# Designing a minibinder for an AP complex sigma subunit

The target is the sigma subunit of an adaptor protein (AP) complex from bilaterian animals. Its site combines loops, strands and helices, with basic side chains beside a stretch of acidic and hydrophobic ones.

Target sequence: MQFMLLFSRQGKLRLQKWYVPLSDKERKKISRDLVQTILARKPKMCSFLEWRDLKIVYKRYASLYFCCAVEDQDNELITLEIIHRYVELLDKYFGSVCELDIIFNFEKAYFILDEFLLGGEAQETSKKNVLKAIEQADLLQENTFSSGMRC

Starting binder, 73 residues: NRLIRDGLKETRMIYKMIKKIKDPELRQDMADVLTDIIMDMEEVLAEGDPDSDREARIIIRKARKLQRELRSQ

A model of the two together, with the target as the first chain:
């Protein structure tokens, strides 16, 4: 996996994770061009497209589009399952994830993604184990804030 | 219907936050989300289910009211 993007129906980028070394200028150009291409496709078109030298896997969940770019040797169906599992993790954590949850909790959305994928590969396939790691990280952060506030 | 549930959740969240959040970028993000909600509810209305249509129209009215409040502040 080279990158993952989350964007709104209006094309506003809500989350971006890059696993390849690209400049900010290149990332902005790729994001803009790819988001525009996906949004121009008709509803119910298939979740797969070829874009430049990449295979693009995308899926809409309510107001959010989830998009992954993978190389020719990668499996598109596994990539689509990765998107589905990430949405399930977000749903379990936020109680039916919506666009505002991502906007106000973007750091948590990135953390959940990083616990699920390392270097663009699924490191933990059990949703229960990923959610357990997230709960422990939340507990540690809460304790740190409490100690700081007392001081 | 997930679109209805998300619309209710997001309008409620914005209603609670609209007077507290002053950051222009976050206020623009809330306005953009309200536009997304209206577009989602128009898709629900296109399906033509009477019970969903009623809820969708209520959500549209709330979303448009919140957009006007965002502009007035």
């Amino acid at each position: 996996m080279q990158f993952m993007l989350l964007f709104s129906r209006q094309g506003k980028l809500r989350l971006q994770k890059w696993y390849v070394p690209l400049s900010d200028k290149e990332r902005k150009k790729i994001s803009r061009d790819l988001v525009q291409t996906i949004l121009a496709r008709k509803p119910k078109m298939c979740s797969f497209l070829e874009w430049r030298d990449l295979k693009i896997v995308y899926k809409r969940y309510a107001s959010l589009y989830f998009c992954c770019a993978v190389e020719d040797q990668d499996n598109e169906l596994i990539t689509l399952e990765i998107i589905h599992r990430y949405v399930e993790l977000l749903d379990k954590y936020f109680g039916s994830v919506c666009e505002l949850d991502i906007i106000f909790n973007f750091e948590k959305a990135y953390f959940i993604l990083d616990e699920f994928l390392l270097g663009g590969e699924a490191q933990e396939t059990s949703k229960k184990n990923v959610l357990k790691a997230i709960e422990q990280a939340d507990l540690l952060q809460e304790n740190t804030f409490s100690s700081g506030m007392r001081c | 219907n997930r679109l209805i549930r998300d619309g209710l959740k997001e309008t409620r969240m914005i209603y609670k936050m609209i007077k507290k959040i002053k950051d222009p970028e976050l206020r623009q993000d809330m306005a953009d989300v309200l536009t997304d909600i209206i577009m989602d509810m128009e898709e629900v209305l296109a399906e033509g289910d009477p019970d969903s249509d009623r809820e969708a129209r209520i959500i549209i009215r709330k979303a448009r009211k919140l957009q006007r409040e965002l502009r007035s502040q």

The binder's first helix runs along target residues 96 to 100, while its second faces target Arg9, Gln10, Lys12, Arg14 and Arg60. Both reach target Leu100 and Phe104. All structures and binding effects here come from computer prediction, not laboratory measurement. Each mutant is compared with the parent sequence, meaning the best design so far, and swaps are always in the binder.

## Met13Gln and Val33Met

Binder Met13 rests on target Leu100, and Val33 on Glu99 and Leu100. Computed binding goes down sharply. Gln13 shifts to target Cys98, Met33 keeps valine's partners, and several contacts along the first helix rearrange. Less hydrophobic cover for Leu100 or crowding by the longer Met33 could be responsible.

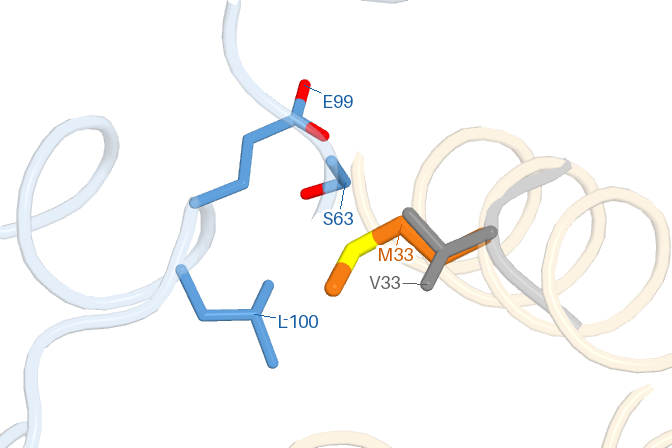
Val33Met with the old binder laid onto the new pose, showing the old side chain in gray, the new in orange, and target Ser63, Glu99 and Leu100 in blue. Each close-up shows one of several predicted models, with close polar atoms joined by dashes; the text follows the consensus of the predictions, so the two can differ.

## Leu26Asn

Binder Leu26 lies against target Phe104. With a polar amide in its place, computed binding is essentially unchanged. Asn26 still meets the ring, although binder Met30 loses touch with it, so this contact apparently does not require leucine.

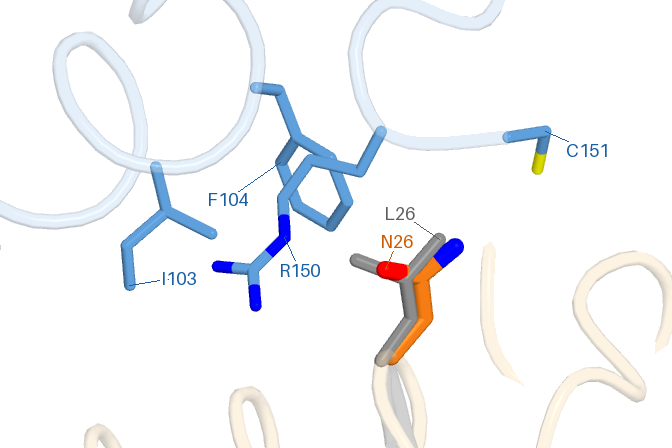
Leu26Asn beside target Ile103, Phe104, Arg150 and Cys151.

## Asp6Glu and Glu10Gly

Binder Asp6 only grazes the target around Ala62 and Ser96. Glu10 contacts target Cys98 and Leu100 and hydrogen-bonds to the backbone of Glu99 and Leu100. The modelled interface deteriorates. Glu6 reaches Ala62, but Gly10 has no side chain to accept those hydrogen bonds, which is the likelier cause of the decline.

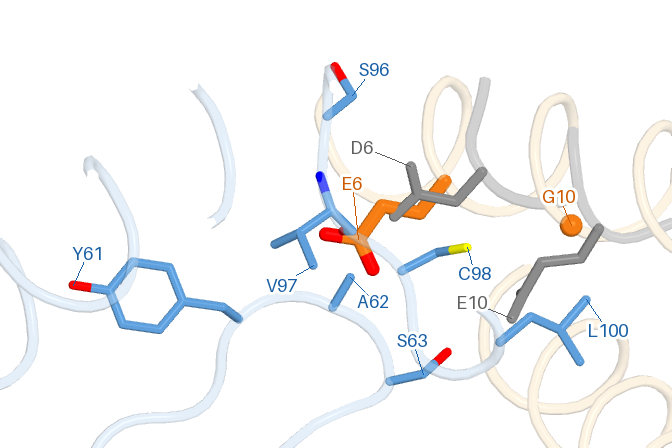
Asp6Glu and Glu10Gly near target Ala62, Ser96, Cys98 and Leu100.

## Asp36Asn

Binder Asp36 hydrogen-bonds to target Gln10 and sits near the like charge of Glu99. Computed binding goes up, and this mutant becomes the parent sequence. Asn36 keeps the hydrogen bond and settles against target Arg9, while binder Glu25 gains a salt bridge to Lys12. An amide of nearly the same shape probably relieves repulsion without sacrificing the polar contact.

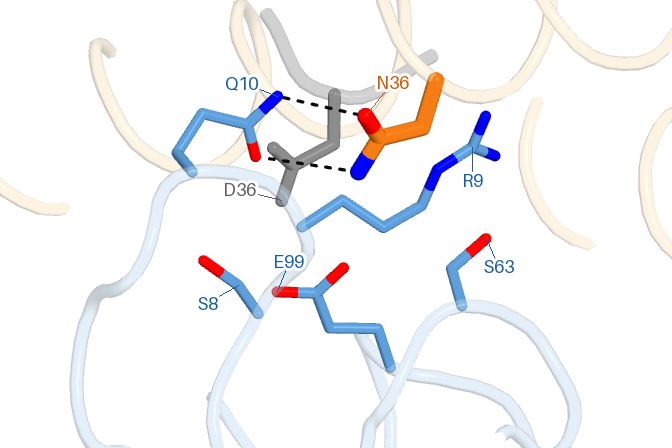
Asp36Asn among target Arg9, Gln10, Ser63 and Glu99.

## Asp29Asn

Binder Asp29 forms salt bridges with target Lys12 and Arg14. This time the acid-to-amide swap sends computed binding steeply down. Asn29 hydrogen-bonds to both partners, so the missing charge is the likely cause. The same chemistry can have opposite effects depending on the neighbouring charges.

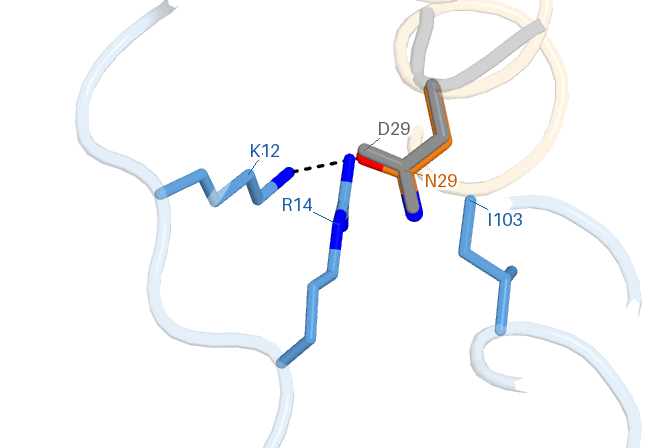
Asp29Asn with target Lys12, Arg14 and Ile103.

## Met30Tyr and Val33Asn

Binder Met30 now just brushes target Leu100, while Val33 sits on Glu99 and Leu100. The modelled interface deteriorates severely. The binder adopts another pose, in which neither new residue has a lasting target contact. A polar group facing Leu100 may be to blame, but so may the bulky tyrosine.

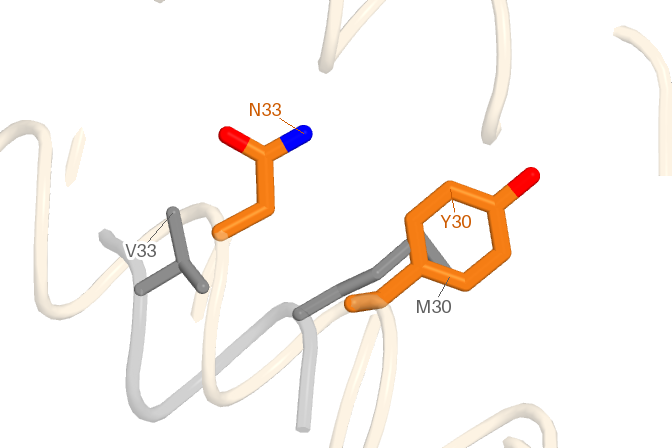
Met30Tyr and Val33Asn, with the old binder laid onto the new pose and no target residue near enough to draw.

## Thr35Gln

Binder Thr35 has no consistent partner in the current parent sequence. Computed binding holds about level. Gln35 finds no partner either, and although binder Glu10 loses its hydrogen bond to target Leu100, the overall effect is negligible.

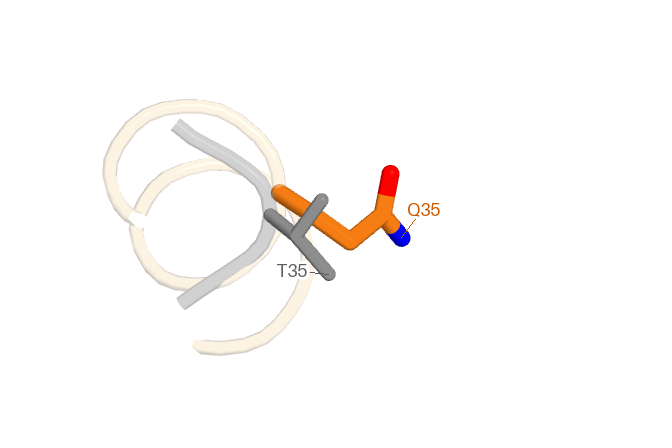
Thr35Gln, with no target residue close enough to show.

## Lys9Ser and Asp32Gln

Binder Lys9 hydrogen-bonds to the backbone of target Gly95 and Ser96, lies along Cys98 and forms a salt bridge with Asp101. Asp32 leans on target Gln10. Computed binding goes far down. Gln32 preserves its contact, whereas Ser9 keeps none, suggesting that the loss of lysine's reach and charge dominates.

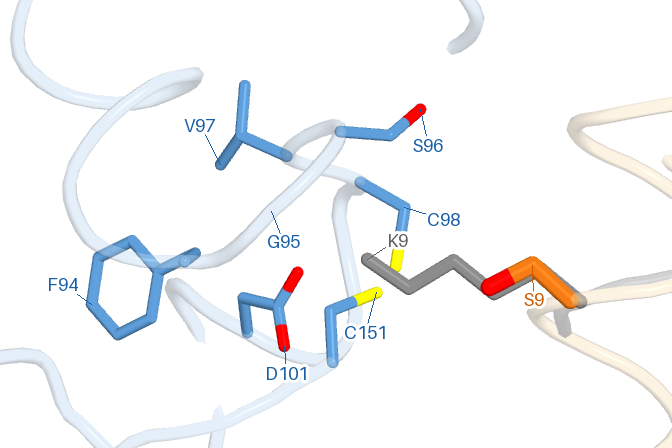
Lys9Ser facing target Gly95, Ser96, Cys98 and Asp101.

## Asp29Leu

This swap puts a hydrocarbon where binder Asp29 pairs with target Lys12 and Arg14. The modelled interface deteriorates drastically, and the mutant cannot be placed on the target reliably. As with asparagine, leaving two basic side chains without their shared acid seems costly.

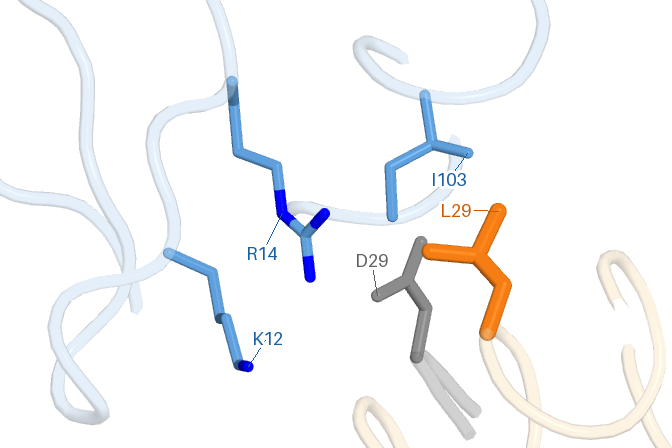
Asp29Leu next to target Lys12, Arg14 and Ile103.

## Asp32Ser and Asp40Trp

Binder Asp32 touches target Gln10, and Asp40 makes a salt bridge with Arg9. Down goes computed binding, by a wide margin. Ser32 scarcely reaches the target, Trp40 lies against Ala62 and Ser63, and binder Asn36 loses contact with Arg9. The ring's new packing probably cannot replace the charge pair, though Ser32 may share the blame.

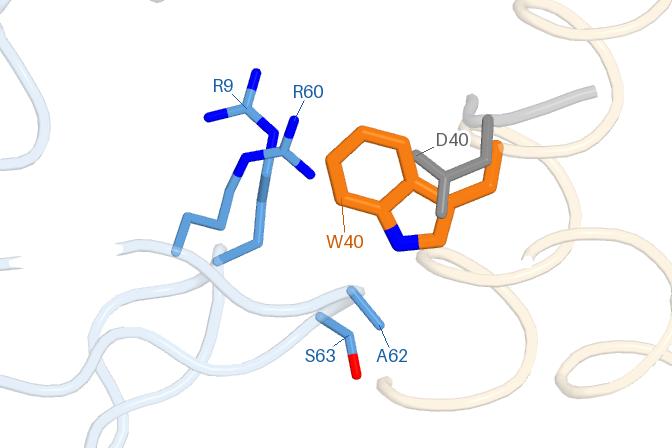
Asp40Trp amid target Arg9, Arg60, Ala62 and Ser63.

## Met39Leu

Binder Met39 makes only glancing contact with target Arg9. The modelled interface is about as good as before. Leu39 is equally peripheral, so exchanging these hydrophobic side chains seems to matter little.

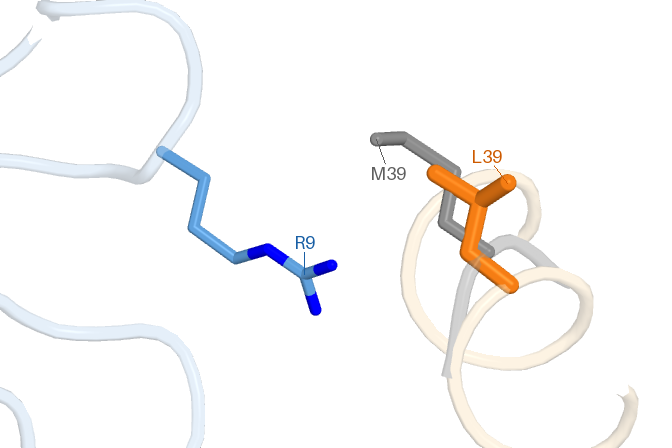
Met39Leu near target Arg9.

## Asp29Tyr and Val33Lys

Binder Asp29 bridges target Lys12 and Arg14, and Val33 covers Glu99 and Leu100. Computed binding goes down. The pose changes and neither replacement holds a target contact, so Lys33 forms no stable pair with Glu99. Losing either the acid or the hydrophobic contact could explain the shift.

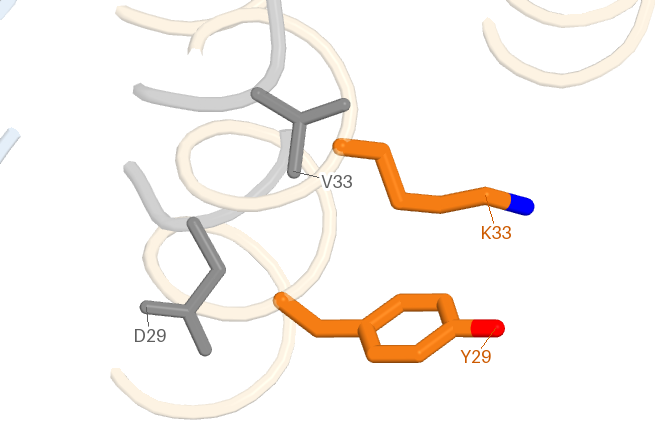
Asp29Tyr and Val33Lys, with the old binder laid onto the new pose and no target residue within drawing range.

## Ile4Leu and Lys19Arg

Neither binder Ile4 nor Lys19 engages the target consistently. Computed binding stays much the same. The new residues are also unengaged, and these conservative swaps bring only an added contact between binder Met13 and target Cys151.

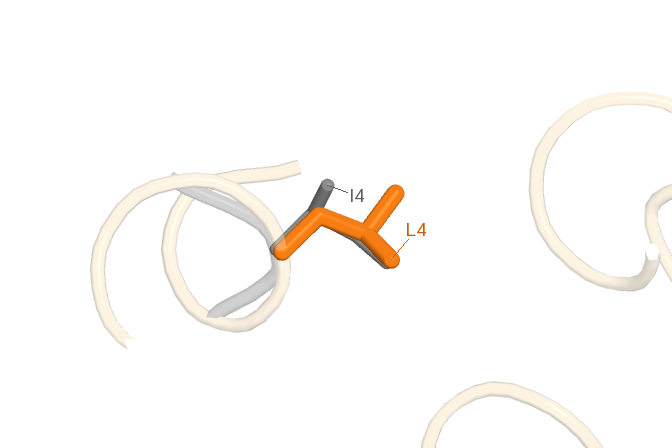
Ile4Leu, with no target residue close enough to draw.

## Glu10Pro and Glu25Leu

Binder Glu10 contacts target Cys98 and Leu100 and bonds to the backbone of Glu99 and Leu100, while Glu25 pairs with Lys12. The modelled interface deteriorates greatly, leaving no dependable pose. Both acidic groups are gone and proline tends to disrupt helices, so several causes are plausible.

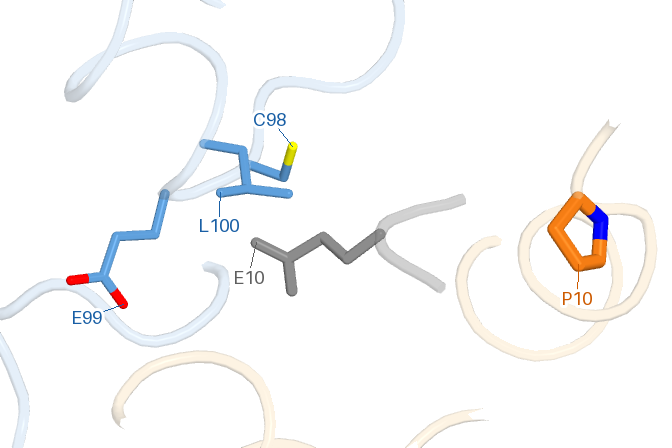
Glu10Pro, with the mutant laid onto the earlier design's pose beside target Cys98, Glu99 and Leu100.

## Asp6Val and Ile37Val

Binder Asp6 lightly touches target Ala62 and Ser96, and Ile37 has no regular partner. The modelled interface improves, and both swaps enter the parent sequence. Val6 nestles against Ala62, while Val37 remains out of contact. Binder Leu3 regains Ala62 and Glu43 pairs with target Arg9, though Lys9 loses its bond to Ser96. Glu6 also reached Ala62 in an earlier mutant, so any advantage may lie in valine's nonpolar character. An indirect contribution from Val37 remains possible.

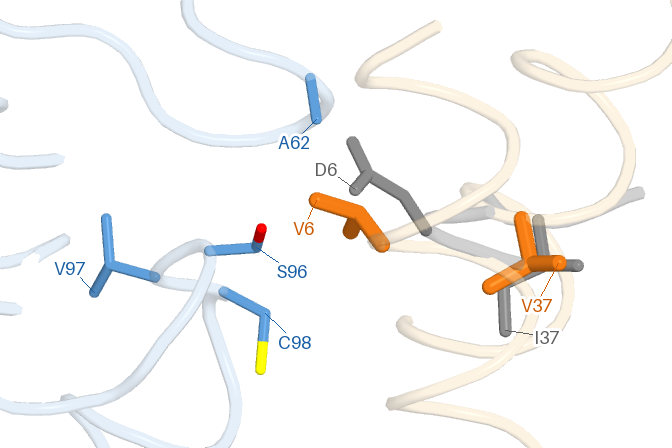
Asp6Val and Ile37Val, with target Ala62, Ser96, Val97 and Cys98.

## Thr35Gln

In the new parent sequence, binder Thr35 still lacks a steady partner. Once more, computed binding hardly moves. Gln35 remains unengaged, and a new salt bridge between binder Asp32 and target Lys12 brings no evident benefit.

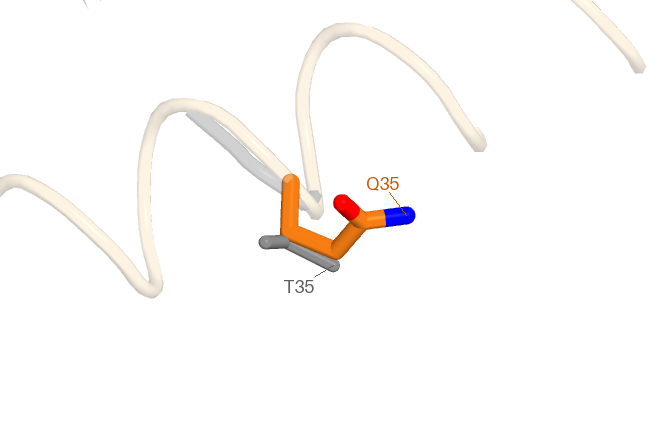
Thr35Gln, with no target residue near enough to appear.

## Val33Ile and Glu43Tyr

Binder Val33 rests on target Glu99 and Leu100, and Glu43 forms salt bridges with Arg9 and Arg60. The modelled interface neither improves nor deteriorates appreciably. Ile33 retains both contacts, while Tyr43 makes none. Isoleucine, branched like valine, appears to fit. The Glu43 bridges may be dispensable, unless the two swaps offset each other.

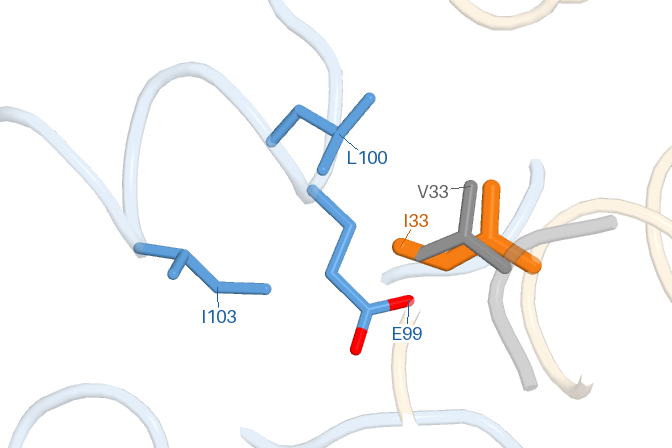
Val33Ile against target Glu99, Leu100 and Ile103.

## Lys9Glu

Binder Lys9 now bonds to the backbone of target Phe94 and Gly95, alongside its contacts with Cys98 and Asp101. Reversing its charge drives computed binding sharply down, and Glu9 holds none of these partners. A carboxylate cannot donate hydrogen bonds to backbone carbonyls and is probably repelled by Asp101.

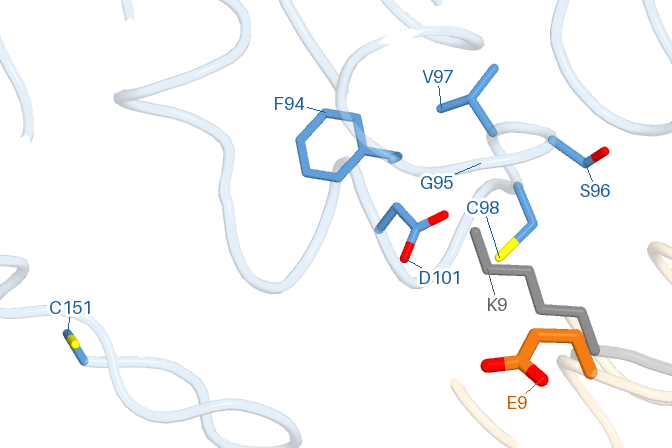
Lys9Glu opposite target Phe94, Gly95, Cys98 and Asp101.

## Lys9Leu and Asp32Ala

Binder Lys9 ties together target Phe94, Gly95, Cys98 and Asp101, while Asp32 touches Gln10. The modelled interface deteriorates heavily. Leu9 lies against target Cys98 and Arg150 but makes no polar bonds, and Ala32 only skims Gln10. Together with the serine and glutamate mutants, this suggests that position 9 needs its positively charged tip, although Ala32 may also contribute.

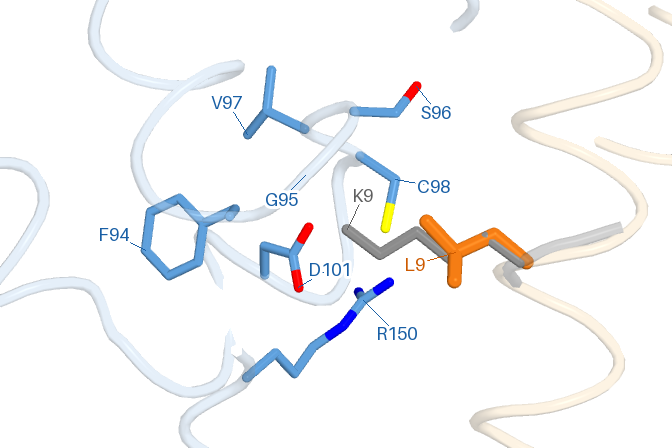
Lys9Leu near target Gly95, Cys98, Asp101 and Arg150.

## The resulting design

The best design carries Asp6Val, Asp36Asn and Ile37Val. Its computed binding is far above that of the starting binder, and its interface is predicted with confidence.

Final sequence: NRLIRVGLKETRMIYKMIKKIKDPELRQDMADVLTNVIMDMEEVLAEGDPDSDREARIIIRKARKLQRELRSQ

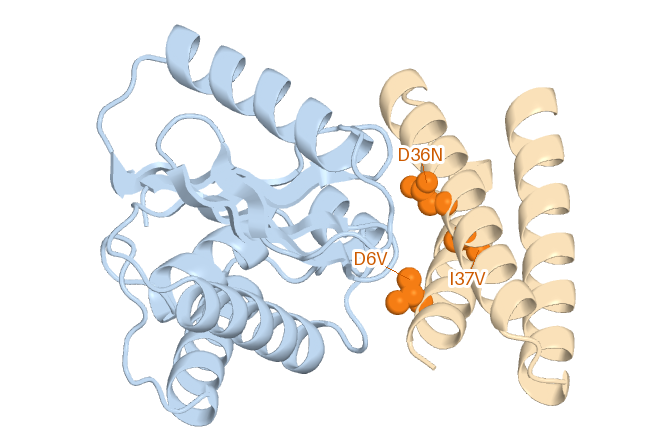
The whole final complex, with the target in pale blue, the binder in pale orange and the side chains that differ from the start as orange spheres.

## What this target wants from a binder

The predictions most clearly favor two charged anchors, each supported by swaps made alone. Binder position 9 calls for a long, positive side chain that reaches target Asp101 and the backbone around Gly95. Position 29 calls for an acid facing target Lys12 and Arg14, where even asparagine falls far short. Paired swaps also argue, less firmly, for keeping Glu10 against the backbone of target Glu99 and Leu100, and Asp40 beside Arg9.

Around target Leu100, the predictions favor hydrophobic cover from Met13 and a compact, branched valine or isoleucine at position 33. They prefer neutral asparagine to aspartate at position 36, near target Glu99, and probably a small nonpolar residue at position 6, against Ala62. Binder positions 4, 19, 26, 35, 39 and 43 tolerate the swaps tried, while position 32 remains unresolved because it never changes alone.

The changes to avoid, on these predictions, are neutralizing or reversing an anchor, putting glycine or proline at position 10, and placing polar groups at positions 13 and 33 or a bulky ring at position 40.